The target is ribonuclease P protein component 1 from a Euryarchaeota archaeon.

Target sequence: MSDIINLPWLSHEISITDSSDPGLIGISGKVINETRRTIEVRTRSSEIIIPKDIVTFTINSEREIVGSSVTQRPEDRIGRRYH

Starting nanobody (VHH), numbered sequentially along its chain: QVQLQESGGGLVAAGGSLRLSCAASGNISNILFEGWYRQAPGKERELVASITFGGRTNYADSVKGRFTISRDNAKNTVYLAMASLKPEDTAVYYCAAVLFSGRAYIVNDVDQIDYWGQGTQVTVSS

Modelled complex:
Amino acid sequence: MSDIINLPWLSHEISITDSSDPGLIGISGKVINETRRTIEVRTRSSEIIIPKDIVTFTINSEREIVGSSVTQRPEDRIGRRYH
Amino acid sequence: QVQLQESGGGLVAAGGSLRLSCAASGNISNILFEGWYRQAPGKERELVASITFGGRTNYADSVKGRFTISRDNAKNTVYLAMASLKPEDTAVYYCAAVLFSGRAYIVNDVDQIDYWGQGTQVTVSS
């Protein structure tokens, strides 16, 4: 029942696996902040603010997360159970 | 339509302090990112400090430890506290803003700035 979608993402590795912006596909780095609608990522060369609703991604190479399904504040996502 | 108005510039002796303010007005509900840039005569505009809506800050190496950016959301105002000022800090300082538009943004990329203020002069005398 423990699911990456309900766990904190801060400081963990994110990888973009699909996006409406093809330049984002394959981007990876550390999550350095999260808001309701964005994830901030530190890559090797820059810090990028990525809208959740344009990407599909993984955290720590776990299952893919559709970003449009997680457009809530982290405190509202973490610890919730989905049935 | 966002308007940015800088204030707080002036002449100060080396080692002194100033606090710049940038008041935002207009359609400000979608501001994602704000920052301070500076431009000395004959030089390109360069990042000084930035702050995202989420509160993450970034600083140019030349100002780390001396300058502090902060935001007062109730006043829609971003501040740049400048301490230990040096003659090489002399420049026109510009407030900048990026709006949320559903695209990724590279933090501190000057080419992605949506709005600029008119600038405020800071002059540090030796």
């Amino acid at each position: 029942m423990s699911d990456i979608i309900n766990l904190p993402w801060l400081s963990h590795e994110i990888s973009i696996t699909d996006s409406s912006d093809p330049g984002l596909i394959g981007i990876s780095g550390k999550v350095i902040n999260e808001t309701r609608r964005t994830i901030e990522v530190r890559t090797r060369s820059s810090e990028i603010i990525i809208p959740k609703d344009i990407v599909t991604f993984t955290i720590n190479s776990e299952r893919e997360i559709v970003g449009s399904s997680v457009t809530q504040r982290p405190e509202d996502r973490i610890g919730r159970r989905y049935h | 339509q966002v308007q940015l108005q800088e204030s707080g510039g002036g002449l100060v002796a080396a080692g002194g302090s100033l606090r710049l303010s940038c008041a935002a007005s207009g359609n400000i509900s979608n501001i994602l990112f704000e920052g301070w840039y500076r431009q000395a005569p004959g030089k390109e505009r360069e990042l000084v400090a930035s702050i995202t809506f989420g509160g993450r800050t970034n600083y140019a190496d030349s100002v780390k430890g001396r300058f502090t950016i902060s935001r007062d959301n109730a006043k829609n105002t971003v501040y740049l506290a400048m301490a230990s000022l040096k003659p090489e800090d002399t420049a026109v300082y510009y407030c900048a803003a990026v709006l949320f538009s559903g695209r990724a943004y590279i933090v501190n990329d000057v080419d992605q700035i949506d709005y600029w203020g008119q600038g405020t002069q800071v002059t540090v005398s030796s």

All structures and outcomes here come from computational predictions of the binding interface, not from measurements.

## Variant 1: R56L + G102A

Q: The binder's Arg56, in CDR2, forms salt bridges with target Glu40 and Glu47 and lies against Ile32 and Asn33. Gly102, in CDR3, grazes target Pro51 and Ile54. How does R56L + G102A compare with the starting design in predicted affinity?

A: The two are closely matched, so the starting sequence remains the working design. Leu56 contacts target Ile32 and Glu40, while Ala102 skims Ile54. The salt bridges seem dispensable here, although one mutation could be masking the other.

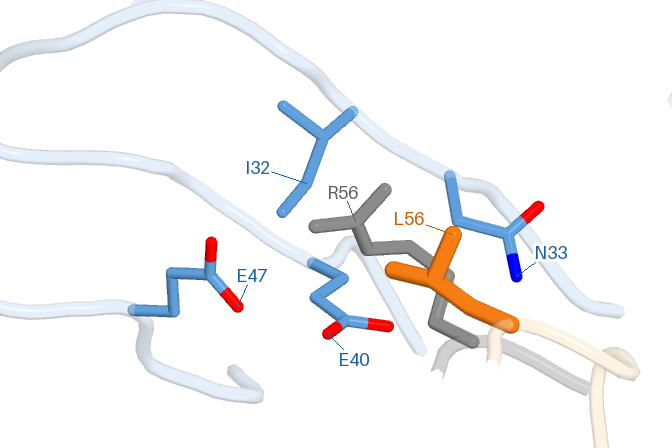
R56L, with the old side chain in gray, the new one in orange, and target Ile32, Asn33, Glu40 and Glu47 in blue. Dashes in these pictures mark polar contacts in a single prediction; the discussion ignores those that don't recur across predictions.

## Variant 2: G54M + G102Y

Q: In CDR2, Gly54 makes a backbone hydrogen bond to target Asn33, while the binder's Gly102 lies at the edge of target Pro51 and Ile54. What happens to predicted affinity with G54M + G102Y?

A: It falls, and the pair is dropped. The model cannot place this binder reliably. Either large side chain might crowd a space that suited glycine.

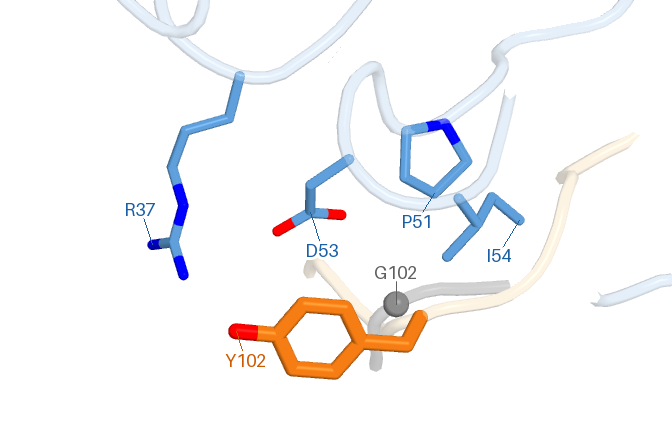
G102Y, shown with target Arg37, Pro51, Asp53 and Ile54.

## Variant 3: Y105F

Q: Tyr105, in CDR3, shares a backbone-to-backbone hydrogen bond with target Ile49. Is the Y105F variant predicted to bind more strongly?

A: Yes, it appears to, and Y105F enters the working design. Phe105 keeps the same bond, so the contacts do not explain the gain. A ring without a hydroxyl may be easier to accommodate near the nonpolar Ile49.

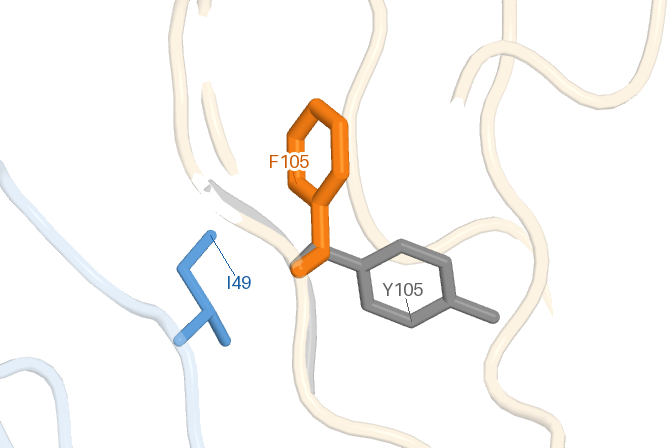
Y105F, shown with target Ile49.

## Variant 4: F33V

Q: Phe33, in CDR1, only brushes target Ile49. Would the F33V variant be expected to bind better or worse than the working design?

A: Neither; the prediction is about the same, and Phe33 stays. Val33 has similarly faint contact with target Ile49, suggesting that the ring contributes little directly.

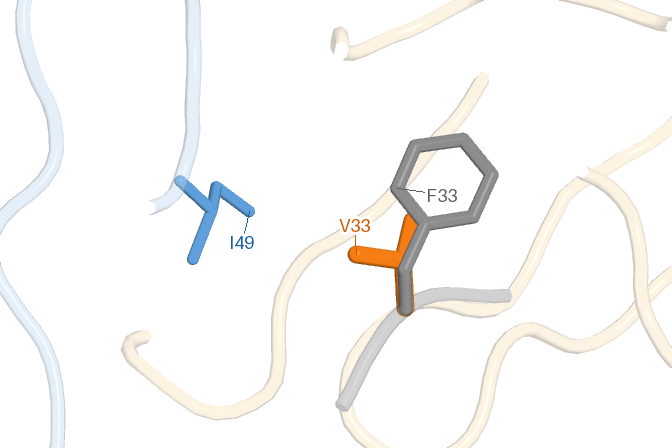
F33V, shown with target Ile49.

## Variant 5: G102I

Q: The binder's Gly102 makes only glancing contact with target Pro51 and Ile54. How does G102I compare with the working design in computed affinity?

A: It falls short, so glycine stays. Ile102 just reaches target Ile54 and adds no substantial packing. Perhaps this part of CDR3 accepts little bulk, which would fit the paired alanine and tyrosine results.

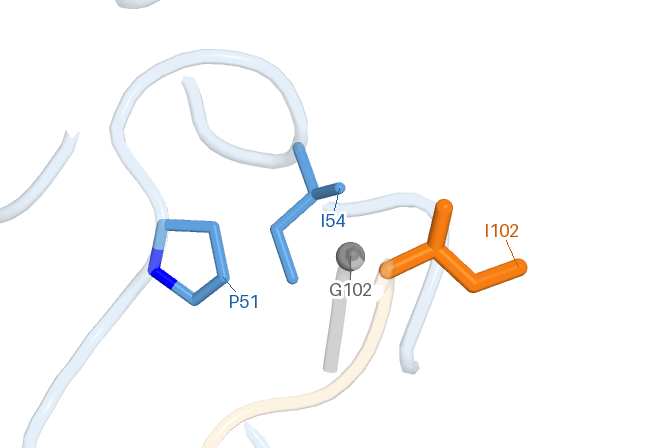
G102I, shown with target Pro51 and Ile54.

## Variant 6: G54R + F105W

Q: The binder's Gly54 now only grazes target Asn33 and Thr35, and its Phe105 bonds to the backbone of target Ile49. What does G54R + F105W do to predicted affinity?

A: It drops sharply, and neither mutation is kept. No dependable bound structure emerges. Both mutations add bulk and one adds charge, but their effects cannot be separated.

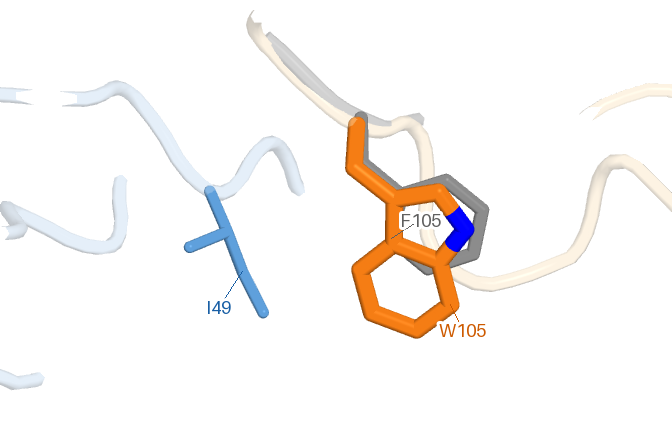
F105W, shown with target Ile49.

## Variant 7: V107L

Q: Val107, in CDR3, pairs its backbone with that of target Glu47 and rests against Glu47 and Ile49. Is V107L predicted to strengthen binding?

A: No, binding appears comparable, and valine stays. Leu107 preserves those contacts and also reaches target Ile48. The backbone bond, which either residue supplies, may matter more than the extra packing.

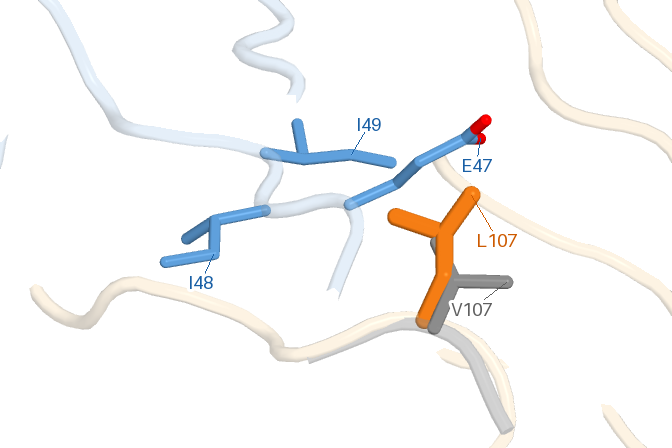
V107L, shown with target Glu47, Ile48 and Ile49.

## Variant 8: F100I + A104G

Q: In CDR3, Phe100 lies against target Arg37, Thr38 and Pro51, and Ala104 against target Leu24 and Ile50. Would F100I + A104G make modelled binding better or worse?

A: Far better, and both mutations join the working design. Ile100 retains contact with target Arg37 and Pro51, while Gly104 trades its packing for a backbone hydrogen bond to target Asp21. Elsewhere, the binder's Phe53 meets target Thr35, Gly54 bonds to Asn33 again, and Phe105 settles against Ile49. A slimmer CDR3 may let the whole binder seat more closely, though neither mutation can be credited alone.

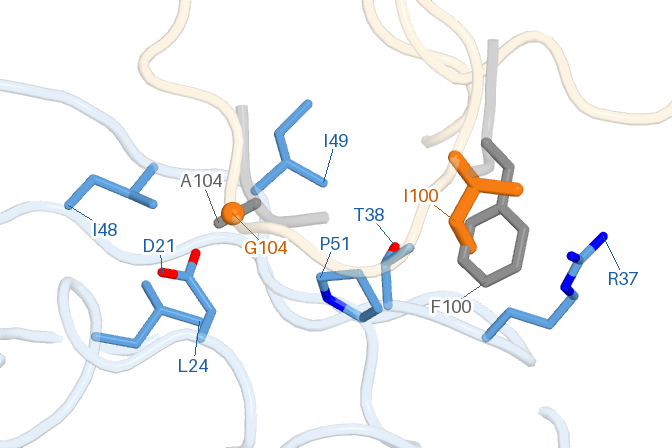
F100I + A104G, shown with target Asp21, Leu24, Arg37, Thr38, Ile48, Ile49 and Pro51.

## Variant 9: G55Y + I100Y

Q: Gly55, in CDR2, scarcely reaches target Asn33, and the binder's Ile100 sits against target Arg37 and Pro51. How does G55Y + I100Y compare with the working design in predicted affinity?

A: It falls short and is set aside. Tyr55 finds no lasting contact, while Tyr100 adds packing with target Thr38 and a hydrogen bond to Asp53. The binder's Phe33 and Ile106 gain contacts, but CDR2 loses some with target Asn33, Thr35 and Ile49. The added bulk may shift the binder at CDR2's expense.

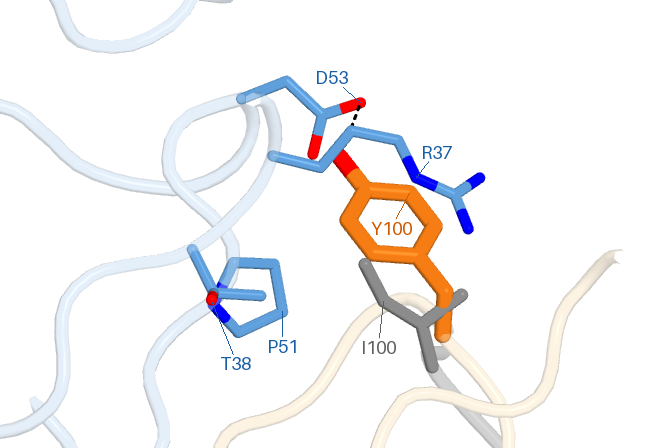
I100Y, shown with target Arg37, Thr38, Pro51 and Asp53.

## Variant 10: R56F

Q: The binder's Arg56 touches target Ile32 and Asn33 and pairs its charge with Glu40 and Glu47. What happens to computed affinity when R56F is introduced?

A: It falls, so arginine stays. Phe56 contacts target Ile32, Asn33 and Glu40 but cannot form salt bridges. The binder's Phe33 and Asn58 gain contacts, while its Thr52 loses hold of target Glu40 and Ile49. Since uncharged leucine is tolerated in variant 1, this disturbance of Thr52 may matter more than the missing charge.

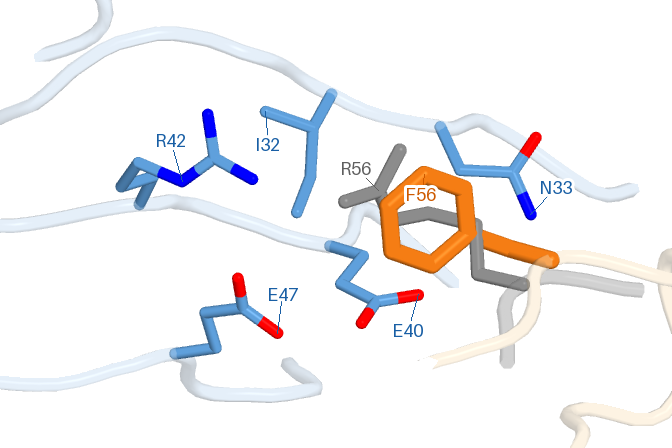
R56F, shown with target Ile32, Asn33, Glu40, Arg42 and Glu47.

## Variant 11: I100D

Q: The binder's Ile100 rests on the target's positively charged Arg37 and on Pro51. Is the I100D variant predicted to bind more strongly?

A: No, it appears to bind far more weakly and is discarded. Its placement on the target is uncertain. Aspartate could in principle pair with arginine, but this site probably favors nonpolar contact with the proline ring and the arginine's carbon chain.

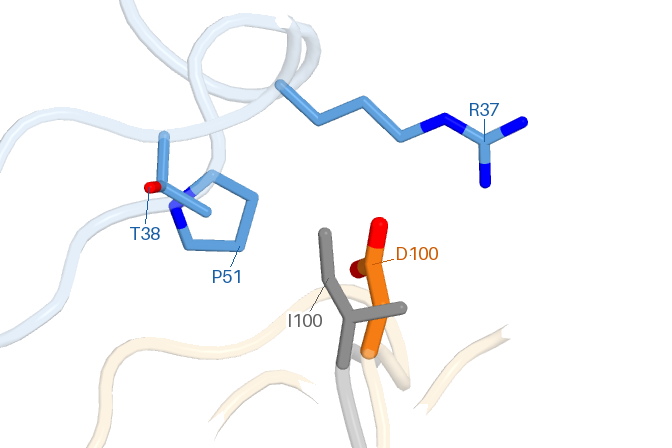
I100D, shown with target Arg37, Thr38 and Pro51.

## Variant 12: F105Y

Q: The binder's Phe105 now leans on target Ile49 as well as bonding to its backbone. Would the reversal F105Y make predicted binding better or worse?

A: Worse, so phenylalanine stays. Tyr105 keeps the backbone bond but loses the packing, and the binder's Phe53 loses its contact with target Thr35. As in variant 3, the hydroxyl seems poorly suited to this nonpolar spot.

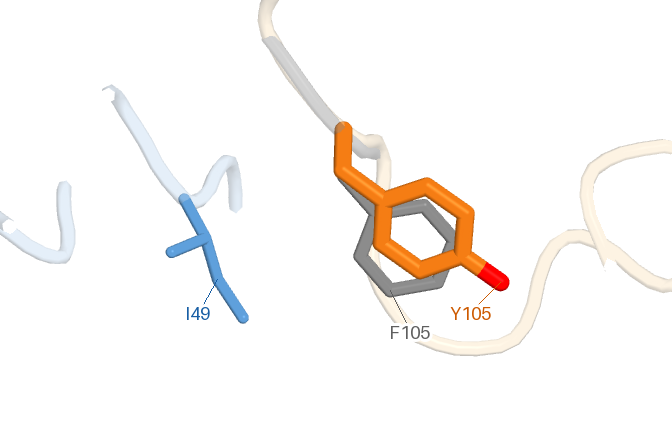
F105Y, shown with target Ile49.

## Variant 13: T52I + I100T

Q: Thr52, in CDR2, hydrogen-bonds to target Glu40 and fits against Glu40 and Ile49. The binder's Ile100 covers target Arg37 and Pro51. How does T52I + I100T compare with the working design in modelled affinity?

A: It falls far short and is dropped. Ile52 touches target Thr35 instead, and Thr100 has no stable partner. The binder's Phe33 gains a contact, but its Asn30, Leu32 and Gly54 lose theirs. Removing a hydroxyl beside a glutamate and adding one at a packing site could both be costly.

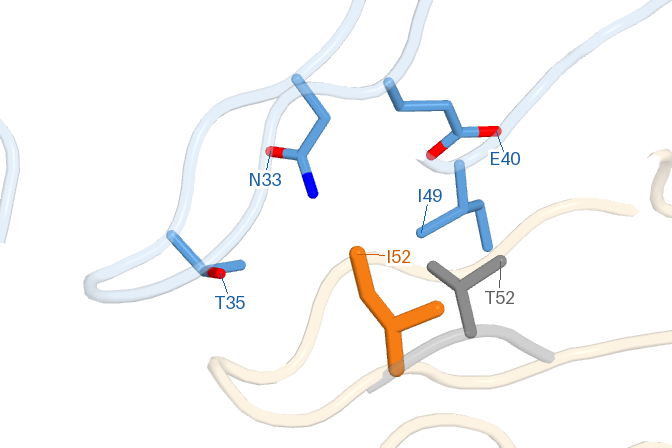
T52I, shown with target Asn33, Thr35, Glu40 and Ile49.

## Variant 14: I100W

Q: I100W puts a large aromatic side chain where the binder's Ile100 meets target Arg37 and Pro51. What happens to predicted affinity?

A: It falls steeply, and isoleucine stays. Trp100 also reaches target Thr38, and the binder's Phe33 and Ile106 gain packing. However, its Asn30 loses a hydrogen bond to target Arg37, and Thr52 no longer fits against Glu40 and Ile49. The resemblance to variant 9 suggests that a large ring here displaces the other loops.

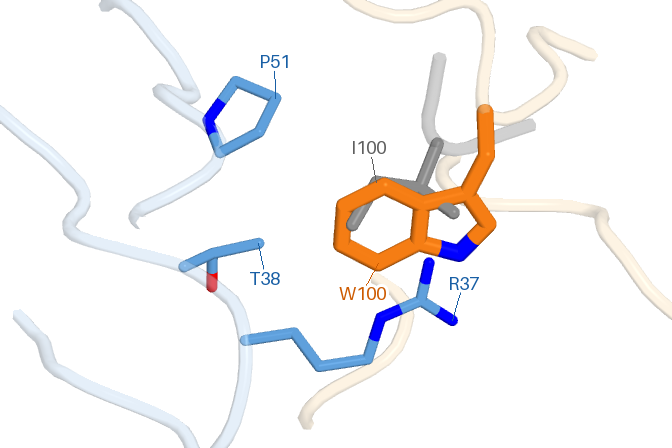
I100W, shown with target Arg37, Thr38 and Pro51.

## Variant 15: G104F

Q: The binder's Gly104 makes a backbone hydrogen bond to target Asp21. Is G104F predicted to tighten binding?

A: No, binding appears comparable, so glycine stays. Phe104 keeps the bond and spreads over target Asp21, Gly23, Leu24, Ile48 and Ile50. The binder's Val107 gains contact with target Ile48, while Arg56 loses its salt bridge to Glu40. Gains and losses may cancel, but position 104 evidently need not be small.

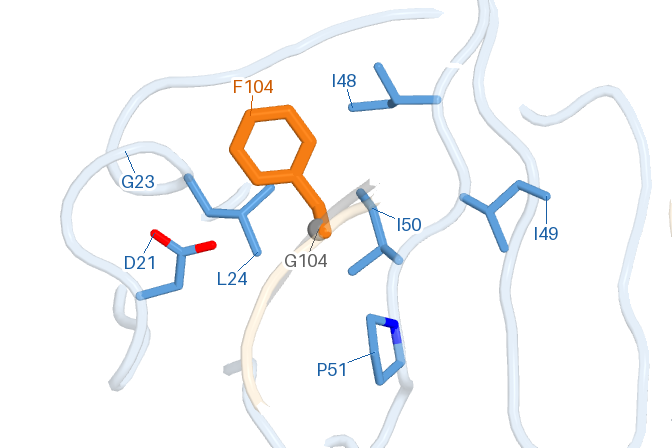
G104F, shown with target Asp21, Gly23, Leu24 and Ile48 through Pro51.

## Variant 16: G54T + R56M

Q: In CDR2, the Gly54 backbone bonds to target Asn33, and Arg56 contacts target Ile32 and Asn33 while bridging to Glu40 and Glu47. Would G54T + R56M make computed binding better or worse?

A: Far worse, and the pair is discarded. Thr54 bonds to target Asn33 and touches Thr35, while Met56 keeps the packing without the salt bridges. As in variant 10, the binder's Thr52 parts from target Glu40 and Ile49. That loss is a plausible cause, and either mutation could be behind it.

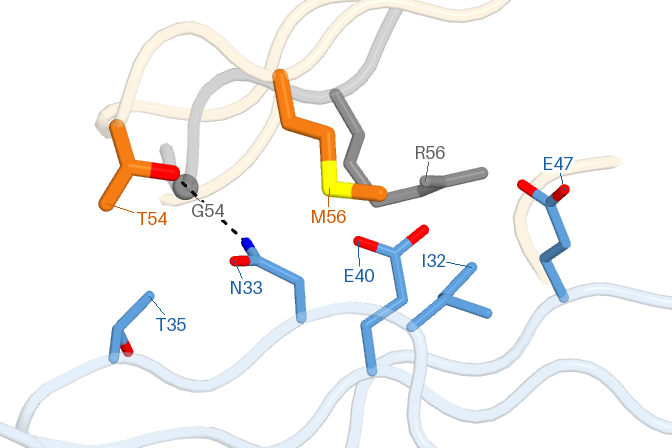
G54T + R56M, shown with target Ile32, Asn33, Thr35, Glu40 and Glu47.

## Variant 17: F33Y

Q: Phe33, in CDR1, now has no consistent contact with the target. How does F33Y compare with the working design in predicted affinity?

A: It outperforms the working design and is carried forward. Tyr33 has no consistent target contact either, but the binder's Ser29 gains a backbone hydrogen bond to target Arg37. The benefit is probably indirect, perhaps through the shape of CDR1.

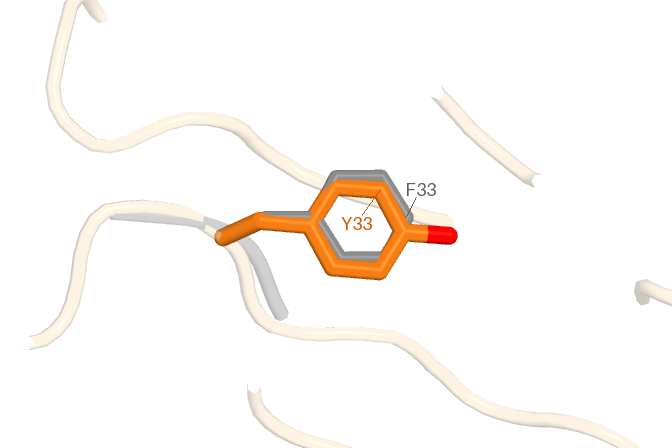
F33Y, with no target residue near enough to draw.

## Variant 18: L32I + F53V

Q: Leu32, in CDR1, rests against target Ile49, and Phe53, in CDR2, against target Thr35. What happens to predicted affinity with L32I + F53V?

A: It rises, and both mutations are kept. The binder's Ile32 still contacts target Ile49, while Val53 only skims Thr35, Thr38 and Glu40. The binder's Arg103 gains contact with target Asp21, and Arg56 loses its salt bridge to Glu40. The loops may fit better overall, but the contacts do not reveal which mutation helps.

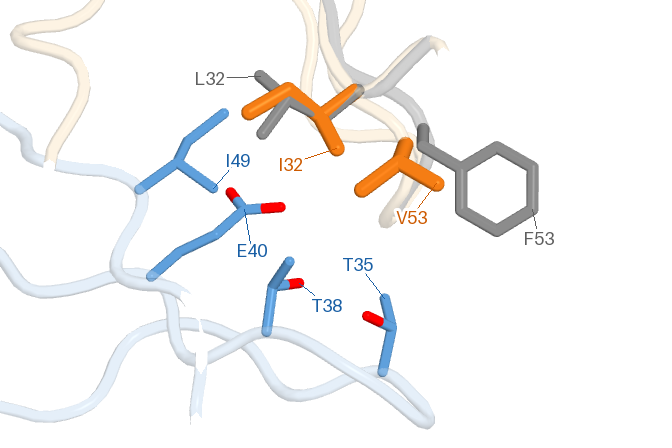
L32I + F53V, shown with target Thr35, Thr38, Glu40 and Ile49.

## The resulting design

The best design overall carries L32I + F33Y + F53V + F100I + A104G + Y105F and is predicted to bind far better than the starting nanobody.

Final sequence: QVQLQESGGGLVAAGGSLRLSCAASGNISNIIYEGWYRQAPGKERELVASITVGGRTNYADSVKGRFTISRDNAKNTVYLAMASLKPEDTAVYYCAAVLISGRGFIVNDVDQIDYWGQGTQVTVSS

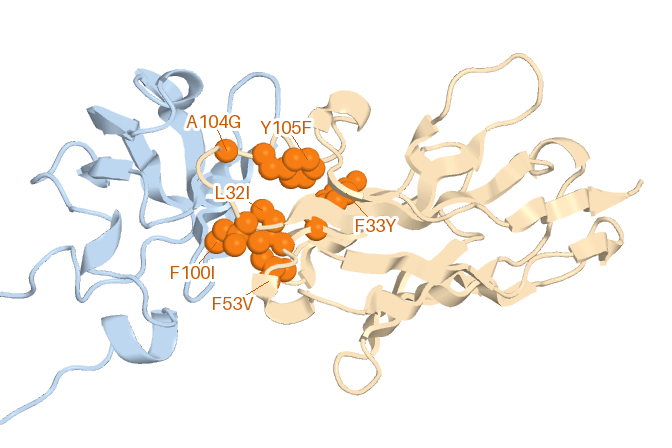
The final complex, with the target in pale blue, the binder in pale orange and the side chains that differ from the start as orange spheres.

## What the predictions favor

The predictions favor a CDR3 that pairs its backbone with target Ile49 and Glu47 through positions 105 and 107, with the binder's nonpolar Ile32, Phe105 and Val107 gathered around Ile49. Phenylalanine is preferred to tyrosine at 105, while valine and leucine both serve at 107. Against target Arg37 and Pro51, position 100 does best with the medium-sized, nonpolar isoleucine. Position 104 bonds to target Asp21 through its backbone as either glycine or phenylalanine.

In CDR2, the favored arrangement keeps Thr52 hydrogen-bonded to target Glu40, the Gly54 backbone bonded to Asn33 and Glu40, and Arg56 paired with Glu47, though leucine at 56 may be tolerated. In CDR1, Ser29 and Asn30 bond to target Arg37, and tyrosine at 33 appears to help indirectly.

The predictions disfavor aspartate or tryptophan at binder position 100, isoleucine at 102 and phenylalanine at 56. Every replacement of Gly54 also fares poorly, though always alongside another mutation. Extra contacts alone are a poor guide: variants that gain them while loosening Thr52 from the target are consistently predicted to bind more weakly.